The target is a bacterial ACT domain protein.

Target sequence: MTDGPVREGRAMIAGMSPRLDPETWIFCTGGAPLTQAIASFAEAEGLSQILPLAFAEMAGHDTSLPMARIVLEVHSALDGHGLTAAVSTALAEAGIACNMVAAFHHDHVFVPFAEKDRALAVLAALQSKAG

Starting binder sequence: SNEEGLTSVVDNPDHEEAIRRALAPVVSMTDAERAANIEEVTARRLREVLGLPDSDTVEVIGKRKGPGRVMVLFIWTVNGVDHSILARARFN

Predicted structure:
């Protein structure tokens, strides 16, 4: 049996194992729903999507703020606590913008693409300190 | 052949042949002819290849990326299901 999701905040941070996705992502709104969106959200202003850069560019979206995705490999519980706060706080203290998507299996951390290496280092340090 | 005009289909190999057939009519065009015609011609051809009724939507967005190089985004709906694919094409 695989272990269930981790709930305890320090345990989640210690085991989070951040992994940098090589794809470049664009947060955008409006336009057609594209099957390549990794995430979408219906808002009053229209459909918001997170698209691979090439698709967002072709669809005519603003691509001036490309984002990198860091996957937290820990299987975090939806009713757990502390992981999101710690990650967001660490990145904010480093001056790095952070957008998080808490999916069913993993948390996904989006940062400006230019900051990807620095963000990964911040999260690696955070994980190391929690261990 | 239409294989000479298409270097890769970004993201969805399941539709690669249909996209190749949709692009075939523009293989022999000049860059200027492609710029003027690629969207309309390939949308019409994709509809034919896939057998889509007029009530289904087909949209094609093309952008030139250099001499003989284009990116083409195809967006279509079949029985209420959305499809999209990005093709990278090189025409010698």

Every structure and binding effect here is computed rather than measured, so any of them could be mistaken.

## Position 71

We take the starting binder as our template, the best design so far, and change methionine 71 to serine. Met71 sits on the fourth strand and rests against the target's Met58. With this replacement, the binder is predicted to end up binding far worse.

The mutant has no reliable placement on the target, so we can only infer the reason: serine is probably too short and polar to cover a greasy methionine.

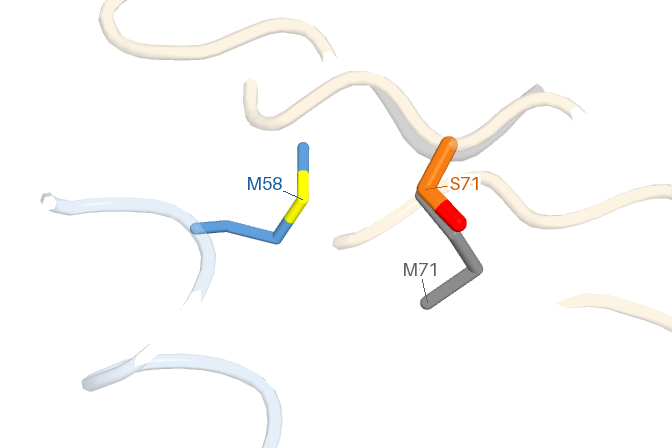
Methionine 71 to serine, with the old side chain in gray, the new one in orange and the target's Met58 in blue. Throughout, dashed lines are the polar contacts of just the one model drawn; the text goes by what most predictions agree on, which may be fewer bonds.

## Positions 73 and 86

Next we pair leucine 73 to phenylalanine with leucine 86 to glutamate. Both leucines touch the target's helical residues Phe55 and Met58. Leu73, on strand four, also reaches the target's Ala59, and Leu86, on strand five, its Ala54. When we assess binding, this mutant is predicted to bind far less strongly than the template.

No convincing complex emerges. Extra bulk or a charge against this nonpolar patch could each be responsible.

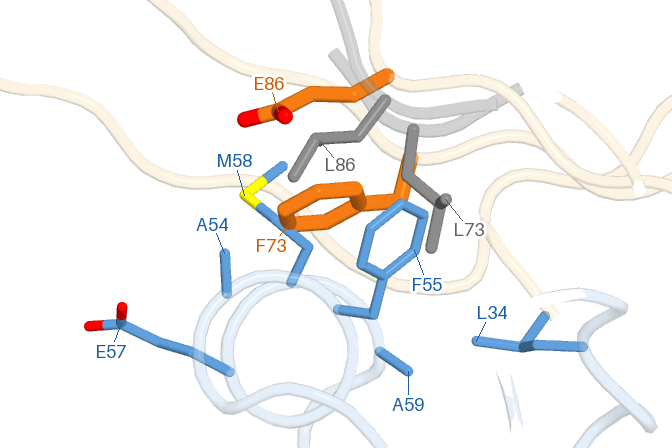
Leucine 73 to phenylalanine and leucine 86 to glutamate, overlaid on the template's pose near target Ala54, Phe55, Met58 and Ala59.

## Phenylalanine at 73

Now take leucine 73 to phenylalanine alone, where the leucine meets target Phe55, Met58 and Ala59. Adding this replacement should make binding much weaker.

Again we get no dependable bound structure, so the phenylalanine does harm even without the glutamate. It is hydrophobic, but its rigid ring may not fit the space leucine fills.

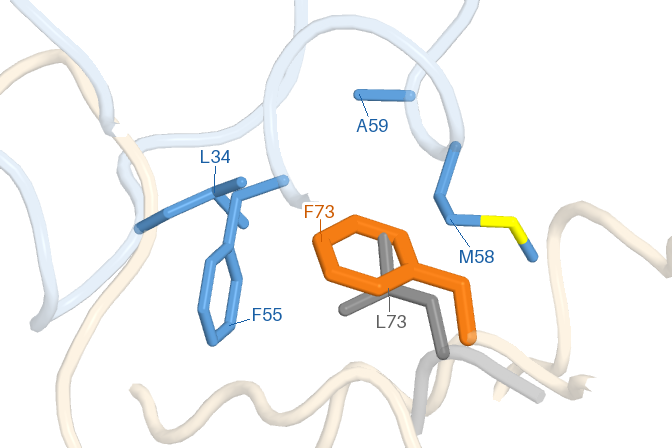
Leucine 73 to phenylalanine, overlaid on the template's pose beside target Leu34, Phe55, Met58 and Ala59.

## Isoleucine at 73

Leucine 73 to isoleucine offers those same three target residues a side chain of unchanged size. Here the modelled binder ends up binding far worse.

Its position on the target is uncertain. Isoleucine branches closer to the backbone than leucine, which suggests that shape matters at this spot as well as greasiness.

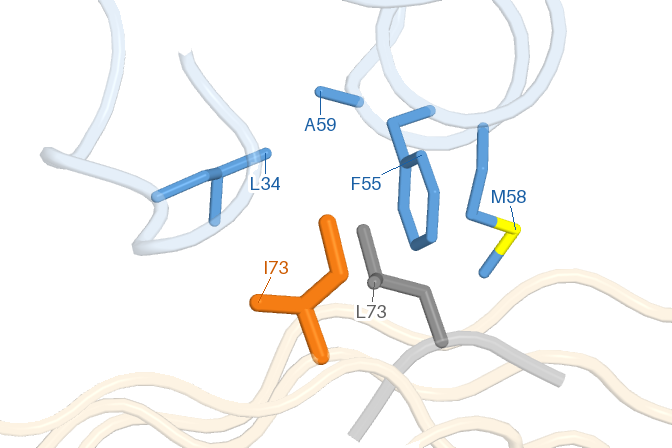
Leucine 73 to isoleucine, with target Leu34, Phe55, Met58 and Ala59.

## Tyrosine at 73

Leucine 73 to tyrosine puts a ring and a hydroxyl where the leucine lies against the target's helical patch. This mutant is expected to bind much less strongly than the template.

We have no trustworthy contacts to inspect. Still, all three alternatives fit one interpretation: the patch prefers the particular outline of leucine.

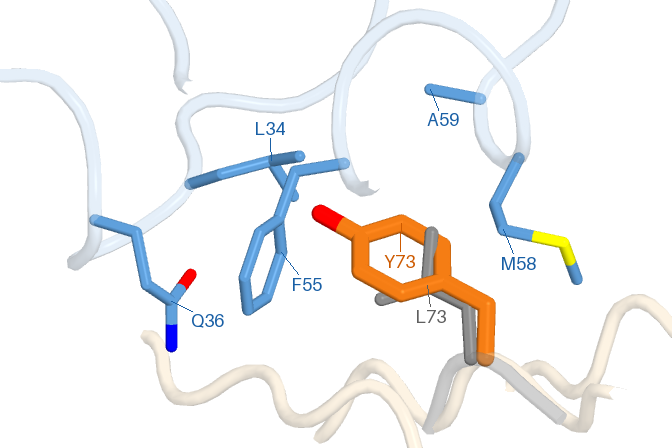
Leucine 73 to tyrosine, overlaid on the template's pose among target Leu34, Gln36, Phe55, Met58 and Ala59.

## Position 84

On strand five, we change serine 84 to leucine. The serine nestles against Leu34 in a target loop and hydrogen bonds to that loop's Thr35 and Gln36. Putting leucine here should make binding far weaker.

The mutant finds no well-defined pose. Leucine lacks serine's hydroxyl, and its bulk may also keep the loop away from the binder's backbone.

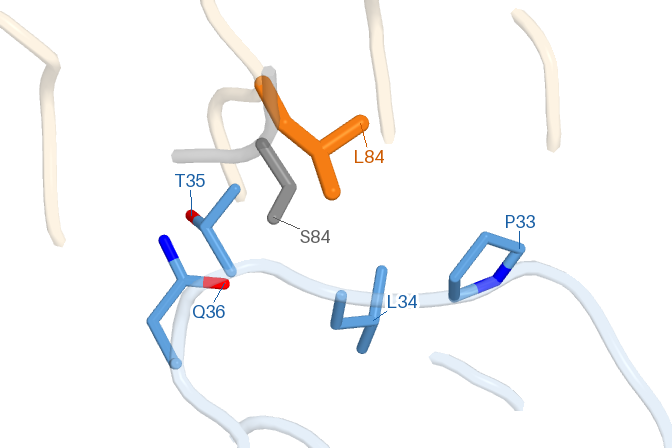
Serine 84 to leucine, beside target Pro33, Leu34, Thr35 and Gln36.

## Position 4

Glutamate 4 to arginine reverses a charge in a binder loop that has no lasting contact with the target. For this replacement, the prediction is that the binder ends up binding far worse.

The complex becomes uncertain, and the contacts do not explain why.

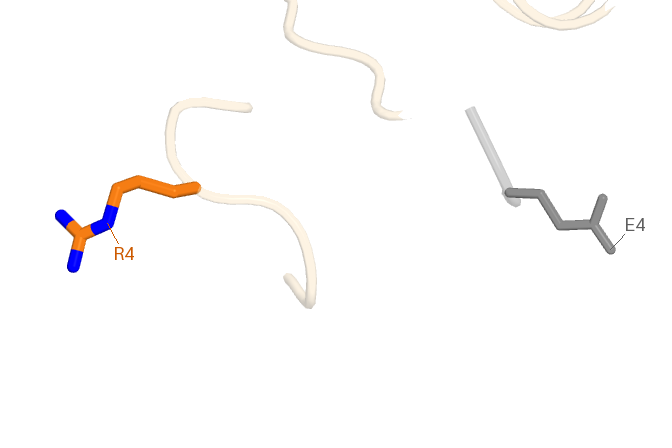
Glutamate 4 to arginine, overlaid on the template's pose, with no target residue near enough to draw.

## Position 62

On strand three we try glycine 62 to asparagine. The glycine only grazes the target's Met58. Assessed for binding, the mutant is computed to hold on far less strongly than the template.

It cannot be placed with any assurance. So slight a contact explains little, though the binder may need glycine's small size or backbone freedom here.

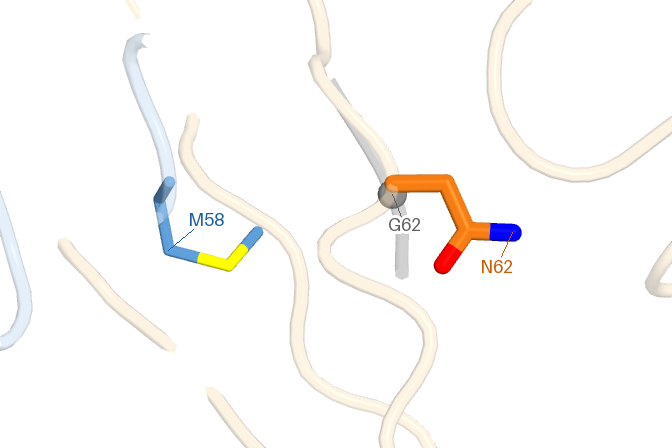
Glycine 62 to asparagine, overlaid on the template's pose near target Met58.

## Positions 75 and 86

This mutant combines isoleucine 75 to leucine with leucine 86 to glutamine. Ile75, on strand four, contacts Ala32 and Leu34 in the target loop, while Leu86 covers target Ala54, Phe55 and Met58. Adding the pair should weaken binding greatly.

No clear binding arrangement remains. Altered branching at 75 or a polar amide at 86 could spoil the packing, and we cannot separate them. The starting binder is still our template.

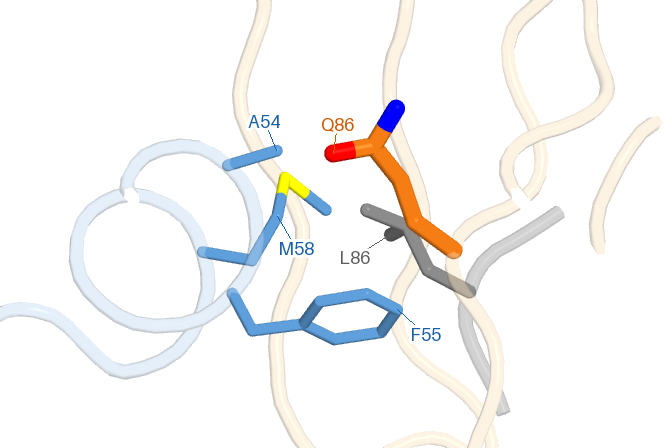
Leucine 86 to glutamine, facing target Ala54, Phe55 and Met58.

## Position 82

Now consider aspartate 82 to proline, on strand five, where the aspartate just brushes target Pro33 and Thr35. With proline, the binder ends up with better predicted binding.

Pro82 sits against the target's Pro33. The backbone of the binder's Ser84 gains a hydrogen bond to target Thr35, while the binder's Asp11 loses one to target Gln36. Proline plausibly supplies a nonpolar surface and steadies the strand beside the target loop. This mutant becomes the template.

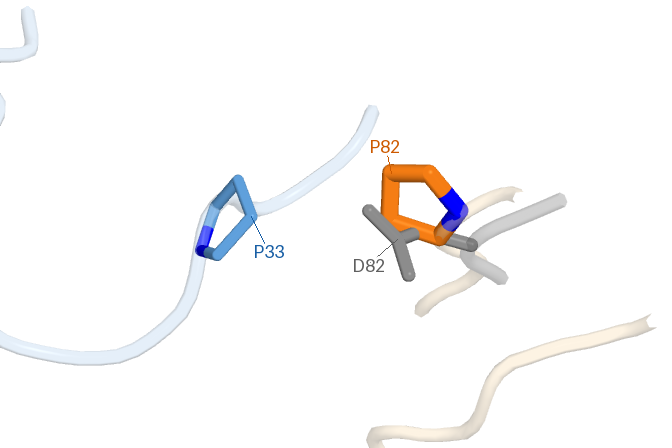
Aspartate 82 to proline, next to target Pro33.

## Position 86

With Pro82 in place, we change leucine 86 to phenylalanine, opposite the leucine's target partners Ala54, Phe55 and Met58. The mutant is predicted to bind the target much less strongly than the template does.

Its bound structure is unresolved. As at position 73, an aromatic ring may be too large or too flat for the available space.

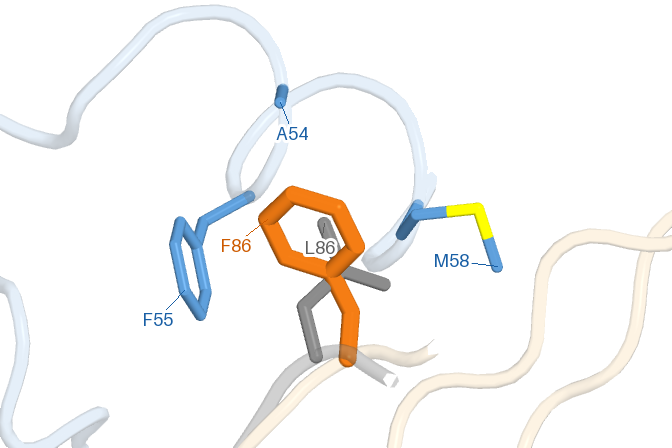
Leucine 86 to phenylalanine, with target Ala54, Phe55 and Met58.

## Proline at 73, tyrosine at 86

Here we make leucine 73 to proline and leucine 86 to tyrosine, exchanging the two side chains that share target Phe55 and Met58. Together, these replacements should make binding far weaker.

We obtain no credible pose. Proline removes a backbone hydrogen bond donor and could disturb strand four, while tyrosine could crowd the target helix. Either or both may matter.

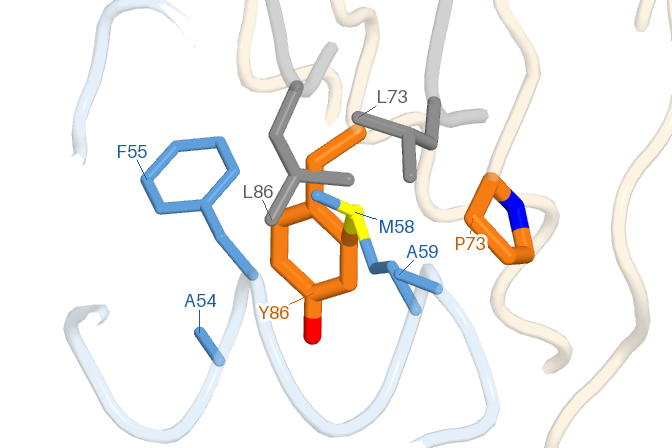
Leucine 73 to proline and leucine 86 to tyrosine, with target Ala54, Phe55, Met58 and Ala59.

## Position 85

Isoleucine 85 to tyrosine alters a residue on strand five that only skims target Gln36 and Phe55. In the prediction, this binder ends up binding worse.

Tyr85 touches the same residues just as lightly, but contacts shift elsewhere. The binder's Lys63 loses its hydrogen bond to the backbone of target Glu57 and its packing against target Met58, which the binder's Arg64 now meets. The binder's Ile75 also lets go of target Ala32. Perhaps the larger ring nudges the sheet out of position. We keep the template.

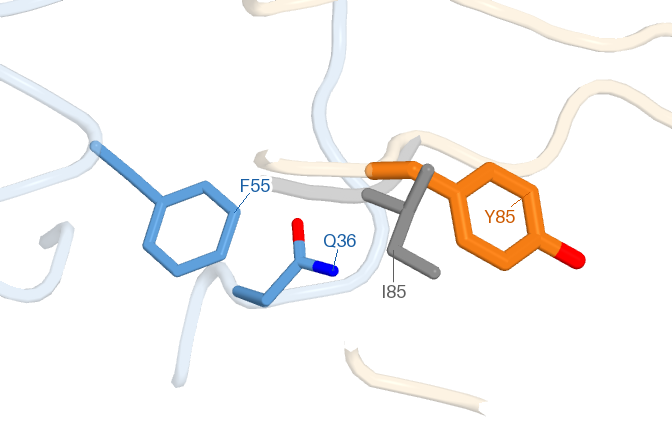
Isoleucine 85 to tyrosine, near target Gln36 and Phe55.

## Position 84 alongside Pro82

We return to serine 84 to leucine. In this template the serine touches target Leu34 and hydrogen bonds to Thr35 and Gln36 through both its side chain and its backbone. The mutant is expected to bind far less strongly than the template.

Once more there is no settled complex. Seeing this in two backgrounds strengthens the inference that the loop needs a small hydrogen bonding partner.

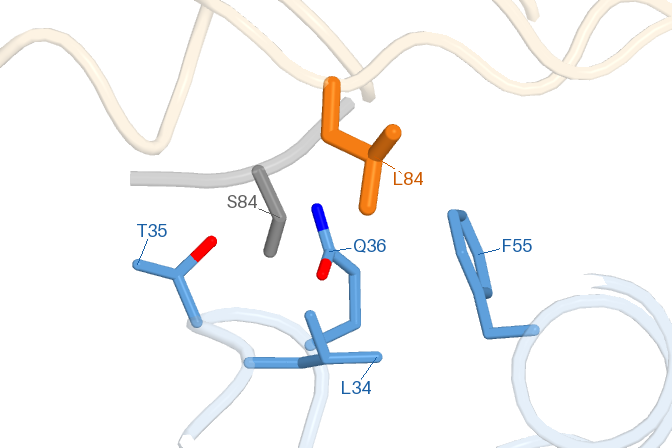
Serine 84 to leucine, with target Leu34, Thr35, Gln36 and Phe55.

## Position 61

On strand three, we change isoleucine 61 to lysine. The isoleucine makes only glancing contact with target Met58 and Ala59. Adding lysine should make binding tighter.

Lys61 lies against target Ala59 and hydrogen bonds to its backbone. The binder's Asp11 regains its bond to target Gln36, and its Lys63 trades a hydrogen bond to the backbone of target Glu57 for a salt bridge with that residue. Its Leu86, however, loses contact with target Ala54. Lysine's long reach and charged tip probably suit this edge of the patch. We carry this mutant forward as the template.

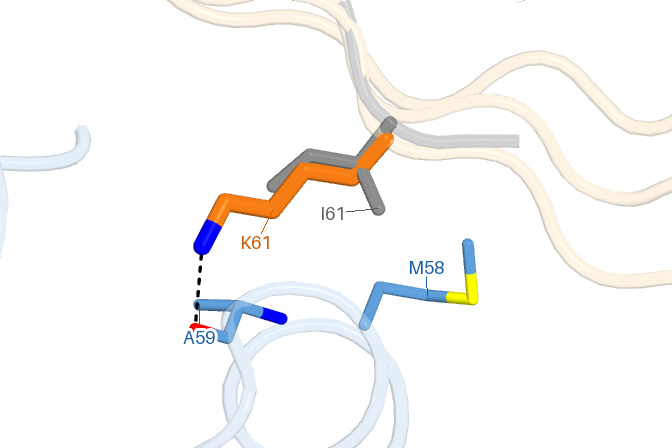
Isoleucine 61 to lysine, beside target Met58 and Ala59.

## Positions 83 and 85

Next come histidine 83 to glutamine and isoleucine 85 to serine, both on strand five. His83 scarcely reaches target Thr35, and Ile85 is similarly marginal at target Gln36. As for this pair, the binder is predicted to end up binding better.

The new residues remain peripheral, with Ser85 also brushing target Phe55, but the binder's Leu86 recovers its contact with target Ala54. The strand may be settling more comfortably, though we cannot credit either replacement alone. Both join the template.

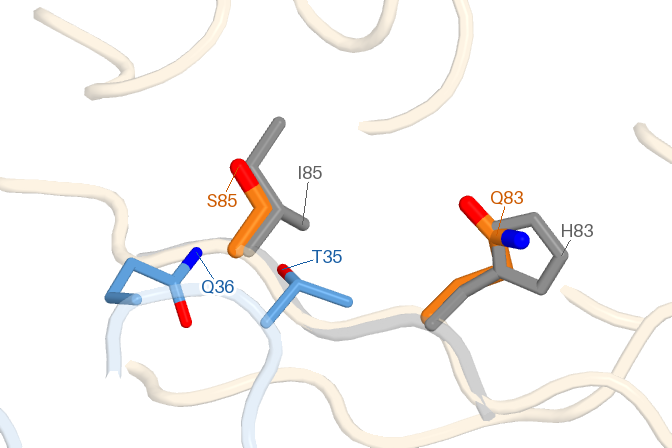
Histidine 83 to glutamine and isoleucine 85 to serine, near target Thr35 and Gln36.

## Positions 12 and 65

We combine asparagine 12 to aspartate, in a loop, with lysine 65 to valine, on strand three. Lys65 forms a salt bridge with target Glu57 in the starting binder, but neither residue has a persistent target contact in the current template. This mutant is computed to bind about as strongly as the template.

Neither new side chain engages the target steadily, which may be why so little changes. The template stays as it is.

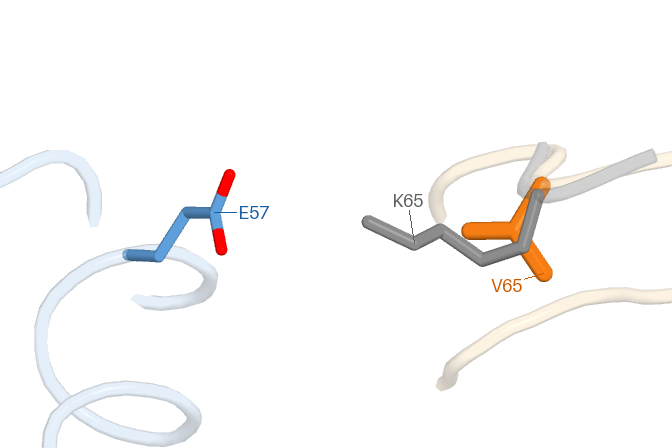
Lysine 65 to valine, with target Glu57.

## Positions 62 and 84

Now we pair glycine 62 to methionine with serine 84 to glutamine. Gly62 lightly touches target Met58, and Ser84 holds the target loop at Leu34, Thr35 and Gln36. Adding these replacements should make binding much weaker.

The mutant has no reliable docking position, and we leave it behind. Both replacements enlarge a small residue at a position that already looks sensitive, so crowding at either is plausible.

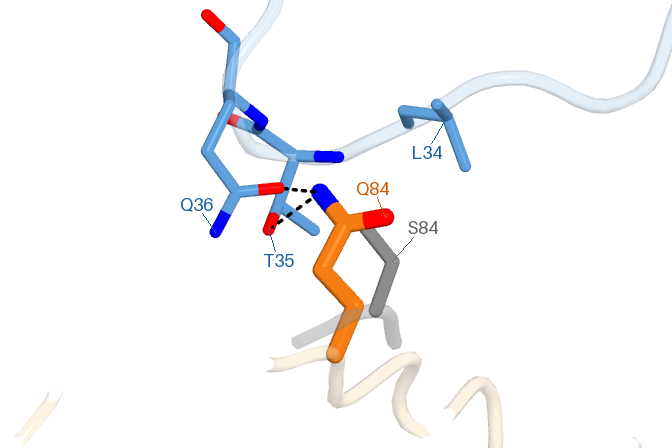
Serine 84 to glutamine, beside target Leu34, Thr35 and Gln36.

## What the predictions favor

The best design of the series carries isoleucine 61 to lysine, aspartate 82 to proline, histidine 83 to glutamine and isoleucine 85 to serine. It is predicted to bind far better than the starting binder, and its interface is modelled with confidence.

Its sequence is: SNEEGLTSVVDNPDHEEAIRRALAPVVSMTDAERAANIEEVTARRLREVLGLPDSDTVEVKGKRKGPGRVMVLFIWTVNGVPQSSLARARFN

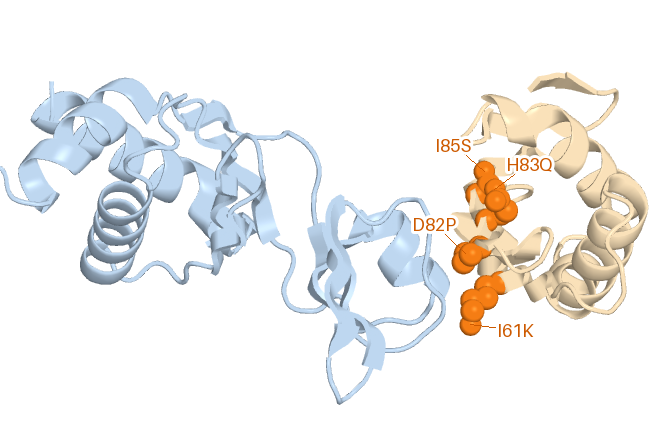
The whole complex, with the target in pale blue, the binder in pale orange and the side chains that differ from the start as orange spheres.

So what does this target want? At its helical patch of Ala54, Phe55, Met58 and Ala59, the predictions favor closely fitted, nonaromatic hydrophobic side chains: the binder's Met71, Leu73 and Leu86. Around the rim they favor lysines, with the binder's Lys61 against target Ala59 and its Lys63 pairing with target Glu57.

Along the target loop from Ala32 to Gln36, they favor a small hydrogen bonding serine at binder position 84 and a proline at 82 against target Pro33. The binder's Ile75 adds nonpolar packing, and its Asp11 bonds to target Gln36. Polar Gln83 and Ser85 in the binder are favored as a pair.

The predictions argue against aromatic rings at binder positions 73, 85 and 86, a short polar residue at 71, and larger residues at 62 or 84. They also disfavor arginine at 4, for reasons the contacts leave open. And at 73, where even isoleucine is predicted to cost a great deal, they favor keeping the exact shape of leucine.